Refining a nanobody against UPF0235 protein CMH53_03495, one substitution at a time

The target is UPF0235 protein CMH53_03495 from Myxococcales bacterium.

Target sequence: MDLNDQWACVRPSAEGVVVSIRLQPNARRSGVKGFWQQSIRIAVGAPPIEGRANTALLSWLSTQLDVPKNEIRWVRGQHSRDKRLWLPISQRVFIERIRSLLGS

Starting nanobody, numbered sequentially along the chain: EVQLVESGGGLVQTGGSLRLSCTASGSNFRLYNMGWYRQVPGTQYELVAGIFYDGDTLYEDSVKGRFTISRDNAKNTLYLQMNSLKPEDTGMYYCAGNYYTSPKESWGQGTQVTVSS

Predicted structure:
Amino acid sequence: MDLNDQWACVRPSAEGVVVSIRLQPNARRSGVKGFWQQSIRIAVGAPPIEGRANTALLSWLSTQLDVPKNEIRWVRGQHSRDKRLWLPISQRVFIERIRSLLGS
Amino acid sequence: EVQLVESGGGLVQTGGSLRLSCTASGSNFRLYNMGWYRQVPGTQYELVAGIFYDGDTLYEDSVKGRFTISRDNAKNTLYLQMNSLKPEDTGMYYCAGNYYTSPKESWGQGTQVTVSS
């Protein structure tokens, strides 16, 4: 199966991936909540004020994907719940980790 | 996979109201994230409103306070109540959704909404 056809929210780019995320702040627990409009819906426990939800998202991604937080780059959406981030991991690794997190 | 059929479009005067319906066939409708989209002539598709499987909602800024998205999981039906309609709301309205763990979207065929002055 061509991963690009099914997983448009995760695109290979510059030795990593650009991922589309719909952020849900104020959650009781951080986690992957599923998909929305070709974006991965991710919940974080932090409120959507003064960059706290963004910081929680980056920290959570760093932990779950074993990627240094300072190597995750904003592509767009720092001031929106609709985010695009670049991460230095392969598309296959990213997808496998997201599938595992959906299963928990 | 779900099949979606919209209804309830029509011609209405400015200030009027319409209620759009989208009936889903297939299983597990209650676990779908659902949305209404519109295509205004000469423009790209625009999300109007969305409702997640867990009940959370979102709205495009231009429709907040005028449009209400809702769902009836027992009837496998998604609704859009459209009040205080304006000519700029004219367009083809589509129902779309995805099973919450799948990035693949299913789309209806659309229903025309025309708002006259």
């Amino acid at each position: 199966m061509d991963l690009n056809d099914q997983w448009a929210c995760v695109r290979p780019s510059a030795e990593g991936v650009v991922v589309s995320i719909r952020l849900q702040p104020n959650a009781r627990r951080s986690g992957v909540k599923g998909f929305w409009q070709q974006s991965i819906r991710i919940a974080v426990g932090a409120p959507p004020i003064e960059g706290r939800a963004n910081t929680a998202l980056l920290s959570w991604l760093s932990t779950q994907l074993d990627v240094p937080k300072n190597e995750i780059r904003w592509v767009r959406g720092q001031h929106s719940r609709d985010k695009r981030l670049w991460l230095p991991i392969s598309q296959r690794v990213f997808i496998e980790r997201i599938r595992s997190l959906l299963g928990s | 996979e779900v099949q979606l059929v919209e209804s309830g479009g029509g011609l209405v005067q400015t200030g009027g109201s319409l209620r759009l319906s989208c009936t889903a066939s297939g299983s597990n409708f209650r676990l779908y994230n659902m949305g209404w989209y519109r295509q205004v002539p000469g423009t790209q598709y625009e999300l109007v409103a969305g409702i997640f499987y867990d009940g959370d909602t979102l709205y495009e800024d231009s429709v907040k306070g005028r449009f209400t998205i809702s769902r009836d999981n027992a009837k496998n039906t998604l609704y859009l109540q459209m009040n205080s309609l304006k000519p700029e709301d004219t367009g083809m309205y589509y129902c779309a959704g995805n099973y919450y763990t799948s990035p693949k979207e299913s789309w209806g065929q659309g229903t025309q909404v025309t708002v006259s002055s």

Nothing here was measured: the complexes are computer models, and the effects on binding were judged from how favorable their interfaces looked.

The first round made two substitutions in the nanobody's second CDR loop, glycine 50 to valine and phenylalanine 52 to alanine. With both in place, the binder was predicted to bind the target worse, so the starting design remained the working design. Phe52 had packed against the target's Trp36 and Arg41, while Gly50 had only grazed Trp36. Alanine offers much less nonpolar surface than phenylalanine, which may have contributed, but the new model was too uncertain to show contacts, and the two changes cannot be separated.

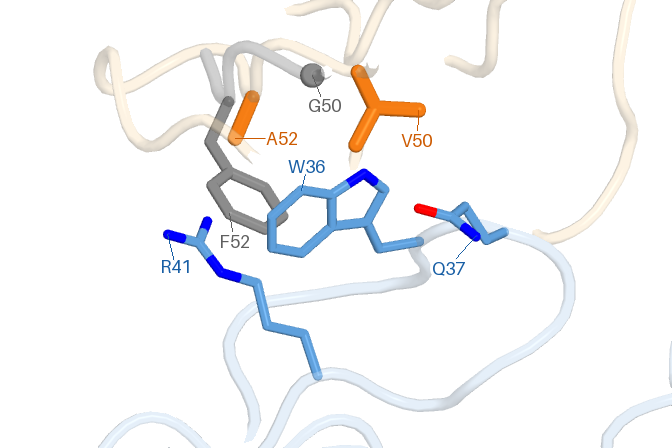
Glycine 50 to valine and phenylalanine 52 to alanine, near target Trp36, Gln37 and Arg41; old side chains are gray, new ones orange and target residues blue. Here and below, any dashes link polar atoms that lie close in one sampled model; the discussion ignores those that don't recur across predictions.

The second round changed asparagine 98, in the third CDR loop, to threonine. Predicted binding was poorer, and the substitution was dropped. The Asn98 side chain had hydrogen-bonded to the backbone of the target's Phe35. Threonine is also polar, but it lacks the amide group, which may be what this spot calls for. No reliable placement emerged for the new residue.

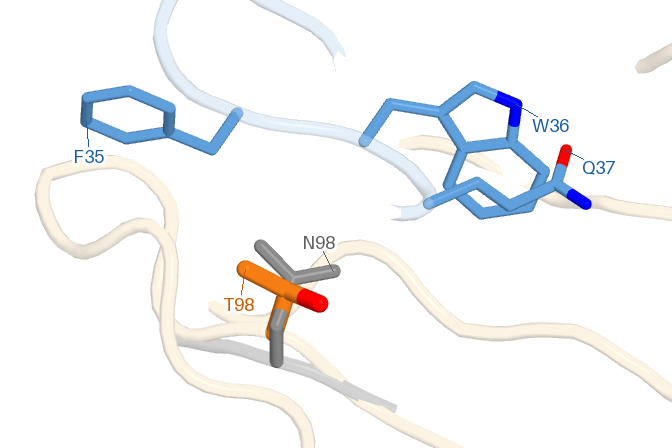
Asparagine 98 to threonine, with target Phe35, Trp36 and Gln37.

Round three tried asparagine 98 to methionine. Introduced into the working design, it produced a large predicted loss in binding and was not kept. The same hydrogen bond to Phe35's backbone was at stake, and methionine's nonpolar side chain is poorly suited to replace it. That is an inference, since the model gave no trustworthy view of the new contacts.

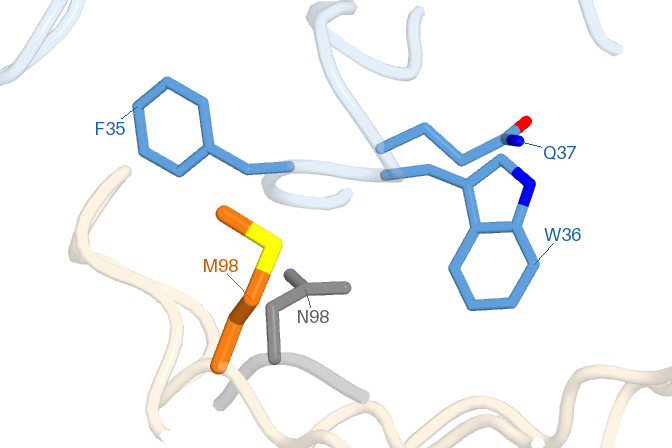
Asparagine 98 to methionine, with target Phe35, Trp36 and Gln37.

Round four changed aspartic acid 54, in the second CDR loop, to glutamine. The binder was predicted to bind worse, and Asp54 stayed. Its negative charge had formed salt bridges with the target's Lys33 and Arg41. Glutamine is neutral and cannot form a salt bridge, which probably accounts for at least part of the loss, although its own position was not resolved with confidence.

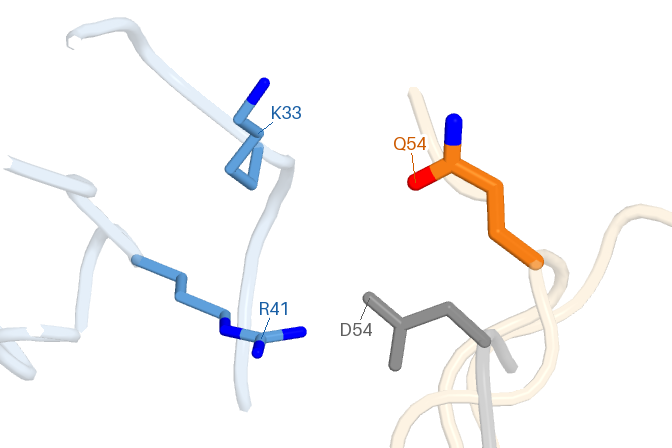
Aspartic acid 54 to glutamine, with target Lys33 and Arg41.

Round five changed proline 103, in the third CDR loop, to isoleucine. Binding was predicted to be much better, and the substitution became part of the working design. Pro103 had packed on the target's Gln6 and Phe35, with a backbone hydrogen bond to Gln38. Ile103 kept these, added packing on Gln38, and gained a backbone hydrogen bond to Gln6, as did neighboring Thr101. Some packing on Gln37 by Tyr37 and Leu47 was lost. Isoleucine's larger nonpolar side chain may suit this surface better.

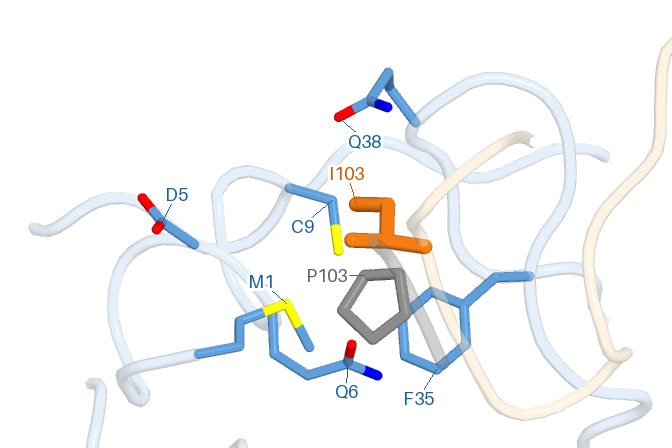
Proline 103 to isoleucine, with target Met1, Asp5, Gln6, Cys9, Phe35 and Gln38.

Round six combined phenylalanine 52 to valine with lysine 104 to glutamic acid, the latter in the third CDR loop. Together they produced a large predicted loss in binding, and neither was kept. Val52 still packed on Trp36 but no longer on Arg41. Glu104 packed on Gln6, where Lys104 had made no steady contact. Meanwhile, the backbone hydrogen bonds from Thr101 and Ile103 to Gln6 disappeared. Valine's smaller side chain could be part of the reason, but the pair leaves the blame undivided.

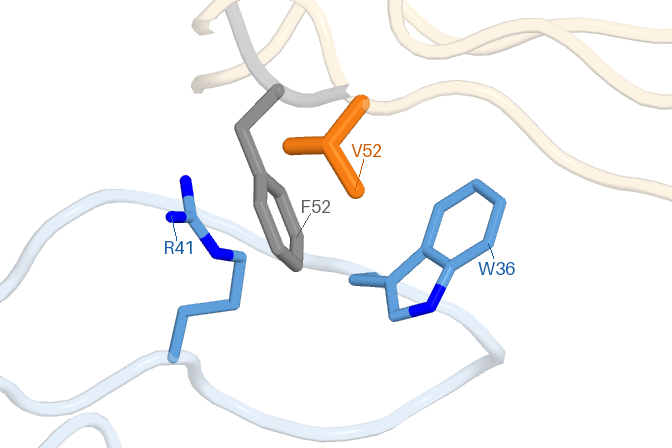
Phenylalanine 52 to valine, with target Trp36 and Arg41.

Round seven changed asparagine 33, in the first CDR loop, to glycine. With it in place, the binder was predicted to bind far worse, and Asn33 was retained. Its side chain had hydrogen-bonded to Phe35's backbone and packed on Trp36. Glycine has no side chain to do either, a likely reason for the loss, even though the new arrangement could not be modelled dependably.

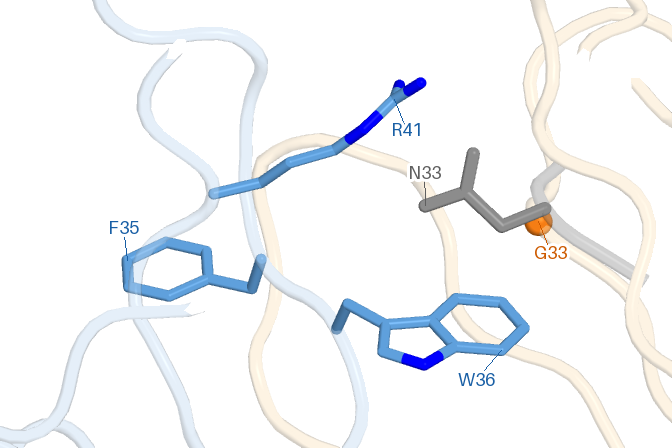
Asparagine 33 to glycine, with target Phe35, Trp36 and Arg41.

Round eight returned to position 52, changing phenylalanine to tryptophan. Predicted binding was much poorer, and the working design did not change. Phe52 packed on Trp36 and Arg41, and tryptophan is also aromatic, so aromaticity alone was evidently not enough. Its greater bulk may be hard to accommodate, but with no settled pose, this remains a guess.

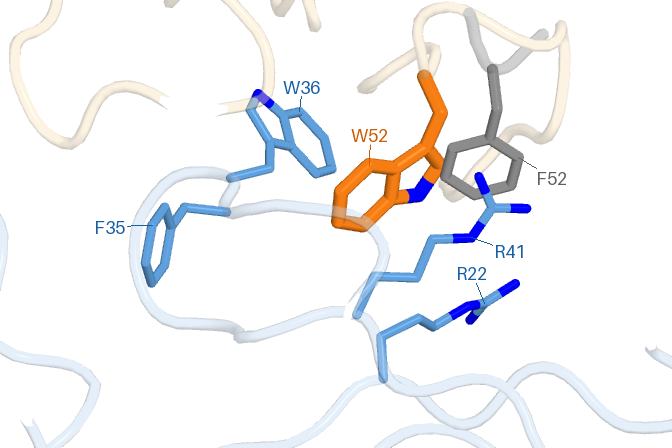
Phenylalanine 52 to tryptophan, with target Arg22, Phe35, Trp36 and Arg41.

Round nine changed phenylalanine 52 to glycine. This, too, brought a large predicted loss in binding and was set aside. Only a trace of contact with Trp36 remained at position 52. Leu47 exchanged its packing on Trp36 for packing on Gln37, and the backbone hydrogen bonds from Thr101 and Ile103 to Gln6 were lost. Removing the whole nonpolar side chain is a plausible cause.

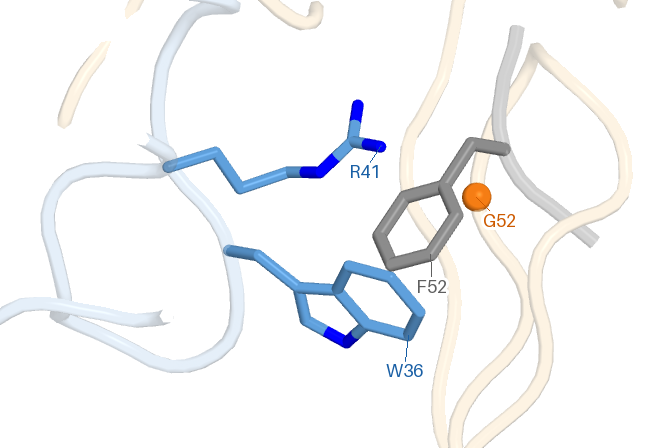
Phenylalanine 52 to glycine, with target Trp36 and Arg41.

Round ten changed tyrosine 100, in the third CDR loop, to valine. The binder was predicted to bind much worse, and the tyrosine stayed. The backbone-to-backbone hydrogen bond with Phe35 survived, and Val100 even packed on the target's Leu102. However, Tyr37 lost its hydrogen bond to Gln37, and Thr101 lost its backbone hydrogen bond to Gln6. Those losses fit the result, though why this substitution caused them is not clear.

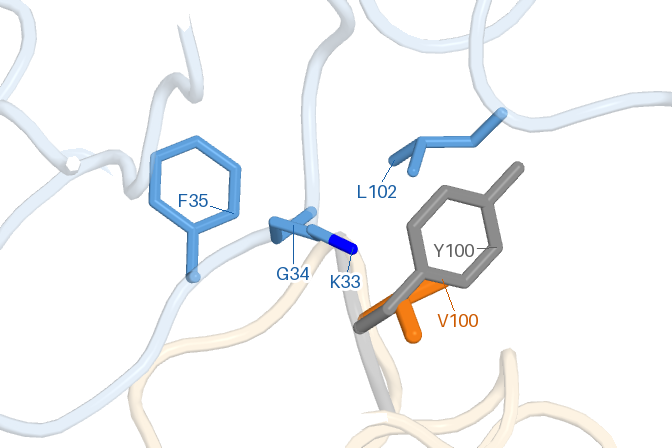
Tyrosine 100 to valine, with target Lys33, Gly34, Phe35 and Leu102.

Round eleven changed aspartic acid 56, in the second CDR loop, to tyrosine. Predicted binding improved, and the working design now carried Tyr56 alongside Ile103. Asp56 had hydrogen-bonded to the target's Gln24. Tyr56 packed on Gln24 instead, and its side chain hydrogen-bonded to the backbone of Asn26. A large aromatic ring that also carries a hydroxyl can do both jobs, which may explain the gain.

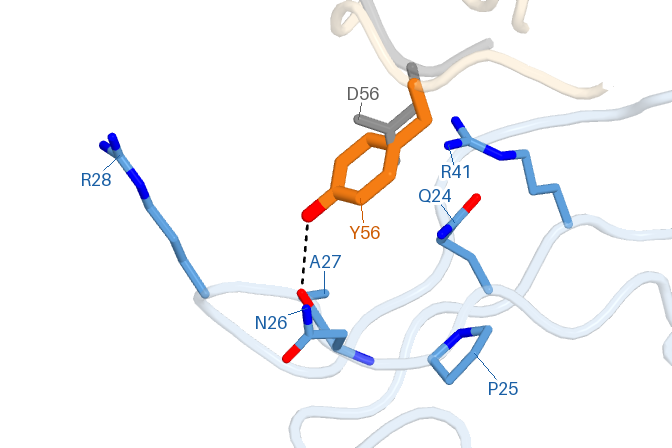
Aspartic acid 56 to tyrosine, with target Gln24, Pro25, Asn26, Ala27, Arg28 and Arg41.

Round twelve changed leucine 58, at the end of the second CDR loop, to glutamic acid. Introduced into the working design, it produced no clear net change in predicted binding, and Leu58 was kept. Leucine had packed on Trp36. Glutamic acid formed salt bridges with the target's Arg22 and Arg81 and a hydrogen bond to Trp36, while Tyr56 lost its bond to Asn26. The new charge pairing may have been offset by what was given up.

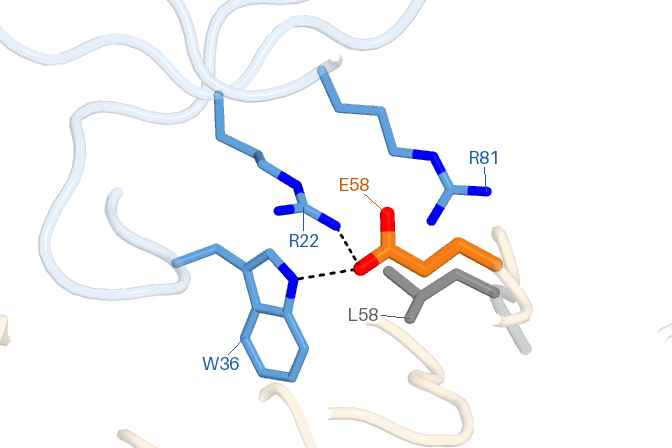
Leucine 58 to glutamic acid, with target Arg22, Trp36 and Arg81.

Round thirteen paired tyrosine 100 to phenylalanine with threonine 101 to asparagine. Binding was predicted to be poorer, and both were rejected. The backbone hydrogen bonds to Phe35 and Gln6 persisted, and Asn101 added packing on Leu102. The listed contacts therefore do not explain the decline, and the pair does not show which change was responsible.

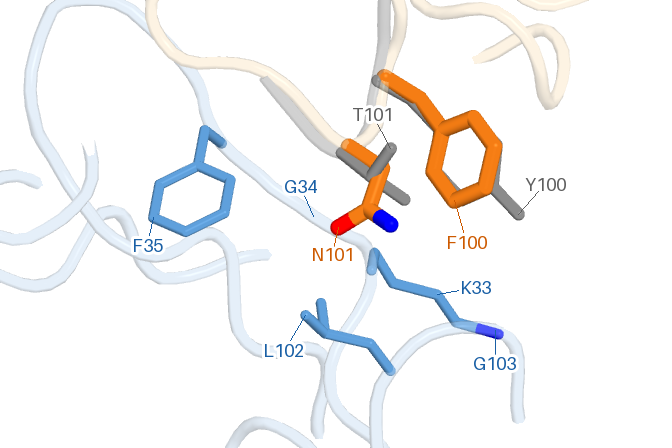
Tyrosine 100 to phenylalanine and threonine 101 to asparagine, with target Lys33, Gly34, Phe35, Leu102 and Gly103.

Round fourteen combined phenylalanine 52 to leucine with leucine 58 to glutamic acid. With both in place, the binder was predicted to bind better, and both entered the working design. Leu52 kept the packing on Trp36 and Arg41, while Glu58 again paired with Arg22 and Arg81 and hydrogen-bonded to Trp36. Ile103 also gained packing on Cys9. Glu58 alone had made little difference, so the gain seems to depend on Leu52, either by itself or in combination; it was never tried alone.

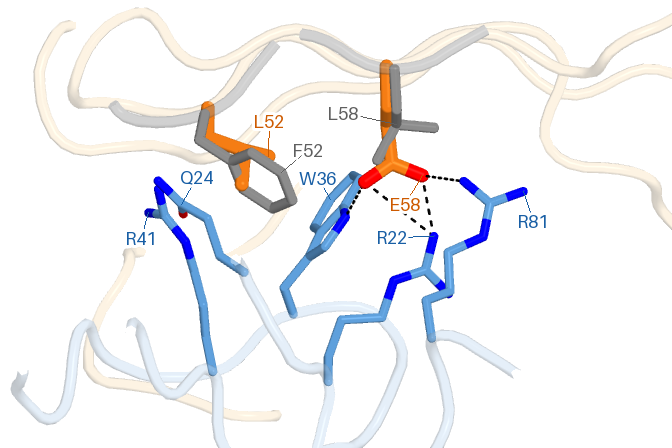
Phenylalanine 52 to leucine and leucine 58 to glutamic acid, with target Arg22, Gln24, Trp36, Arg41 and Arg81.

Round fifteen changed glutamic acid 58 to tyrosine. This produced a predicted loss in binding, and Glu58 stayed. Tyr58 packed on Trp36, but the salt bridges with Arg22 and Arg81 were gone, along with the hydrogen bond to Trp36. Tyrosine has no negative charge to offer the two arginines, a probable reason for the setback.

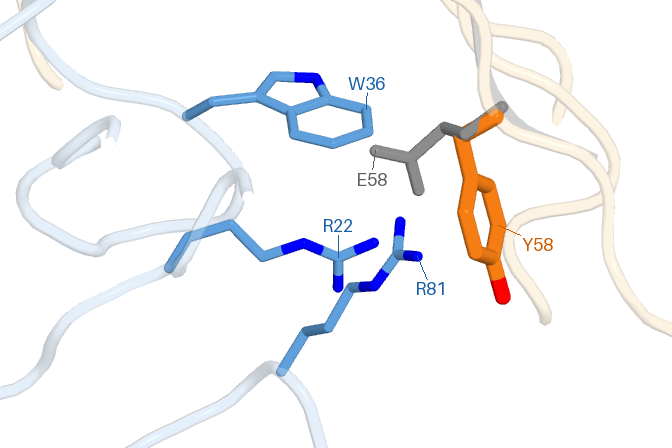
Glutamic acid 58 to tyrosine, with target Arg22, Trp36 and Arg81.

Round sixteen changed tyrosine 56 to lysine. Predicted binding was poorer, and the tyrosine was retained. Both side chains packed on Gln24, so the contacts alone do not separate them. Lysine does lack an aromatic ring, which may make its packing less favorable.

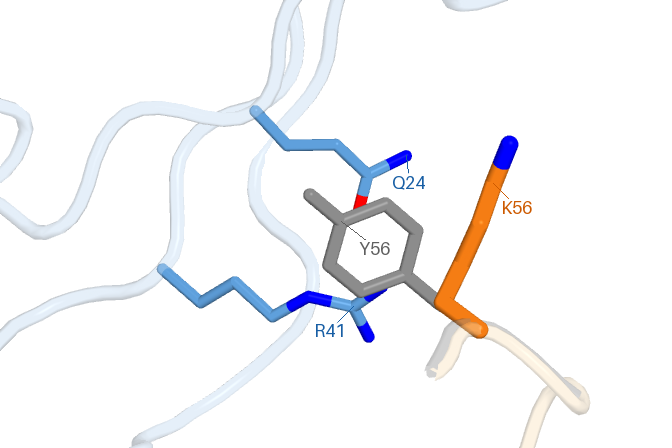
Tyrosine 56 to lysine, with target Gln24 and Arg41.

Round seventeen joined glycine 35 to alanine, in the first CDR loop, with tyrosine 56 to arginine. The pair was predicted to bind far worse, and the working design was left alone. Gly35 had lain just within reach of Trp36, and Tyr56 had packed on Gln24. Neither replacement could be placed with confidence, so the cause and each change's share in it remain open.

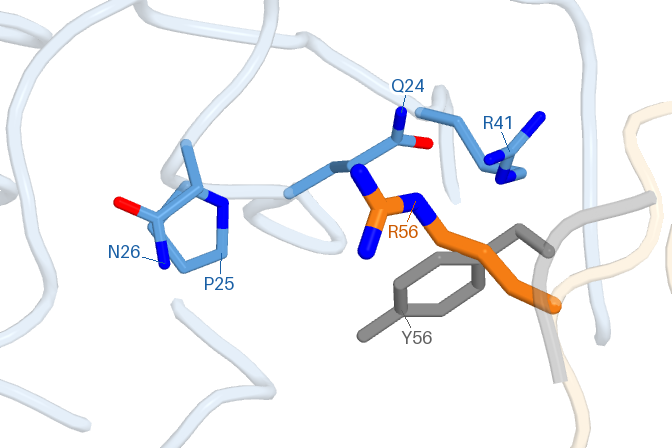
Tyrosine 56 to arginine, with target Gln24, Pro25, Asn26 and Arg41.

Round eighteen changed lysine 104 to serine. Predicted binding was comparable, and Lys104 was kept. Neither residue made a steady contact with the target, which fits the lack of a clear effect.

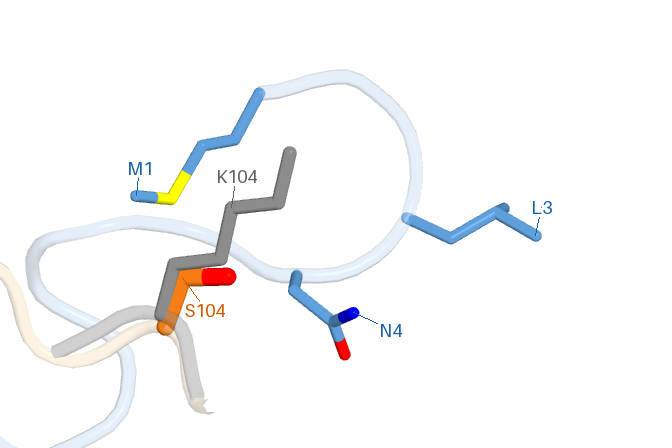
Lysine 104 to serine, with target Met1, Leu3 and Asn4.

The best design overall was the one left by round fourteen, carrying Leu52, Tyr56, Glu58 and Ile103. It was predicted to bind far better than the starting nanobody.

Final nanobody sequence: EVQLVESGGGLVQTGGSLRLSCTASGSNFRLYNMGWYRQVPGTQYELVAGILYDGYTEYEDSVKGRFTISRDNAKNTLYLQMNSLKPEDTGMYYCAGNYYTSIKESWGQGTQVTVSS

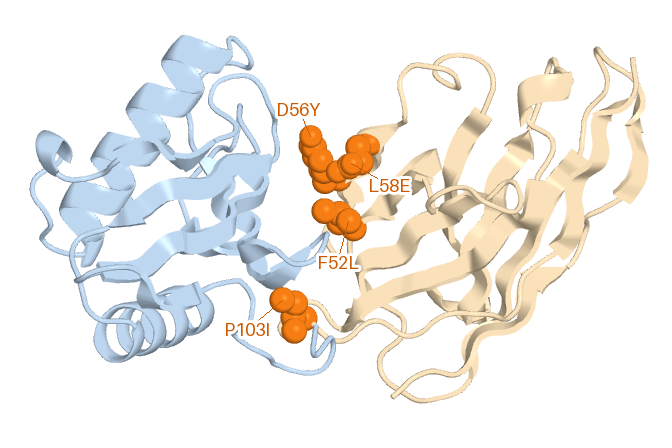
The whole final complex, with the target in pale blue, the binder in pale orange and the side chains that differ from the start as orange spheres.

Taken together, the predictions favor a binder that meets the target's Trp36 and Arg41 with a mid-sized nonpolar side chain at position 52. Leucine served there alongside Glu58, and phenylalanine served before it. Glycine and tryptophan were much poorer, while alanine and valine failed only in pairs, so the case against them is less certain. At position 103, isoleucine was strongly favored over proline, against a surface that includes Gln6, Phe35 and Gln38.

Charge should match the target's basic residues. Aspartic acid at 54 suits Arg41, and neutral glutamine was poorer. Glutamic acid at 58 can pair with Arg22 and Arg81. It was favored over tyrosine, but was about equal to leucine when Phe52 was present. At 56, tyrosine beside Gln24 was favored over aspartic acid and lysine; arginine was tried only together with another change.

Asparagines at 33 and 98 are worth keeping for their side-chain hydrogen bonds to Phe35's backbone. Tyrosine at 100 also looks worth keeping: valine was much poorer, though the evidence against phenylalanine is clouded by its partner. Changes to the glycines at 35 and 50 were tested only in losing pairs, so caution is sensible there, not certainty. Position 104 tolerated serine and appears to matter little, though glutamic acid there was never tested alone.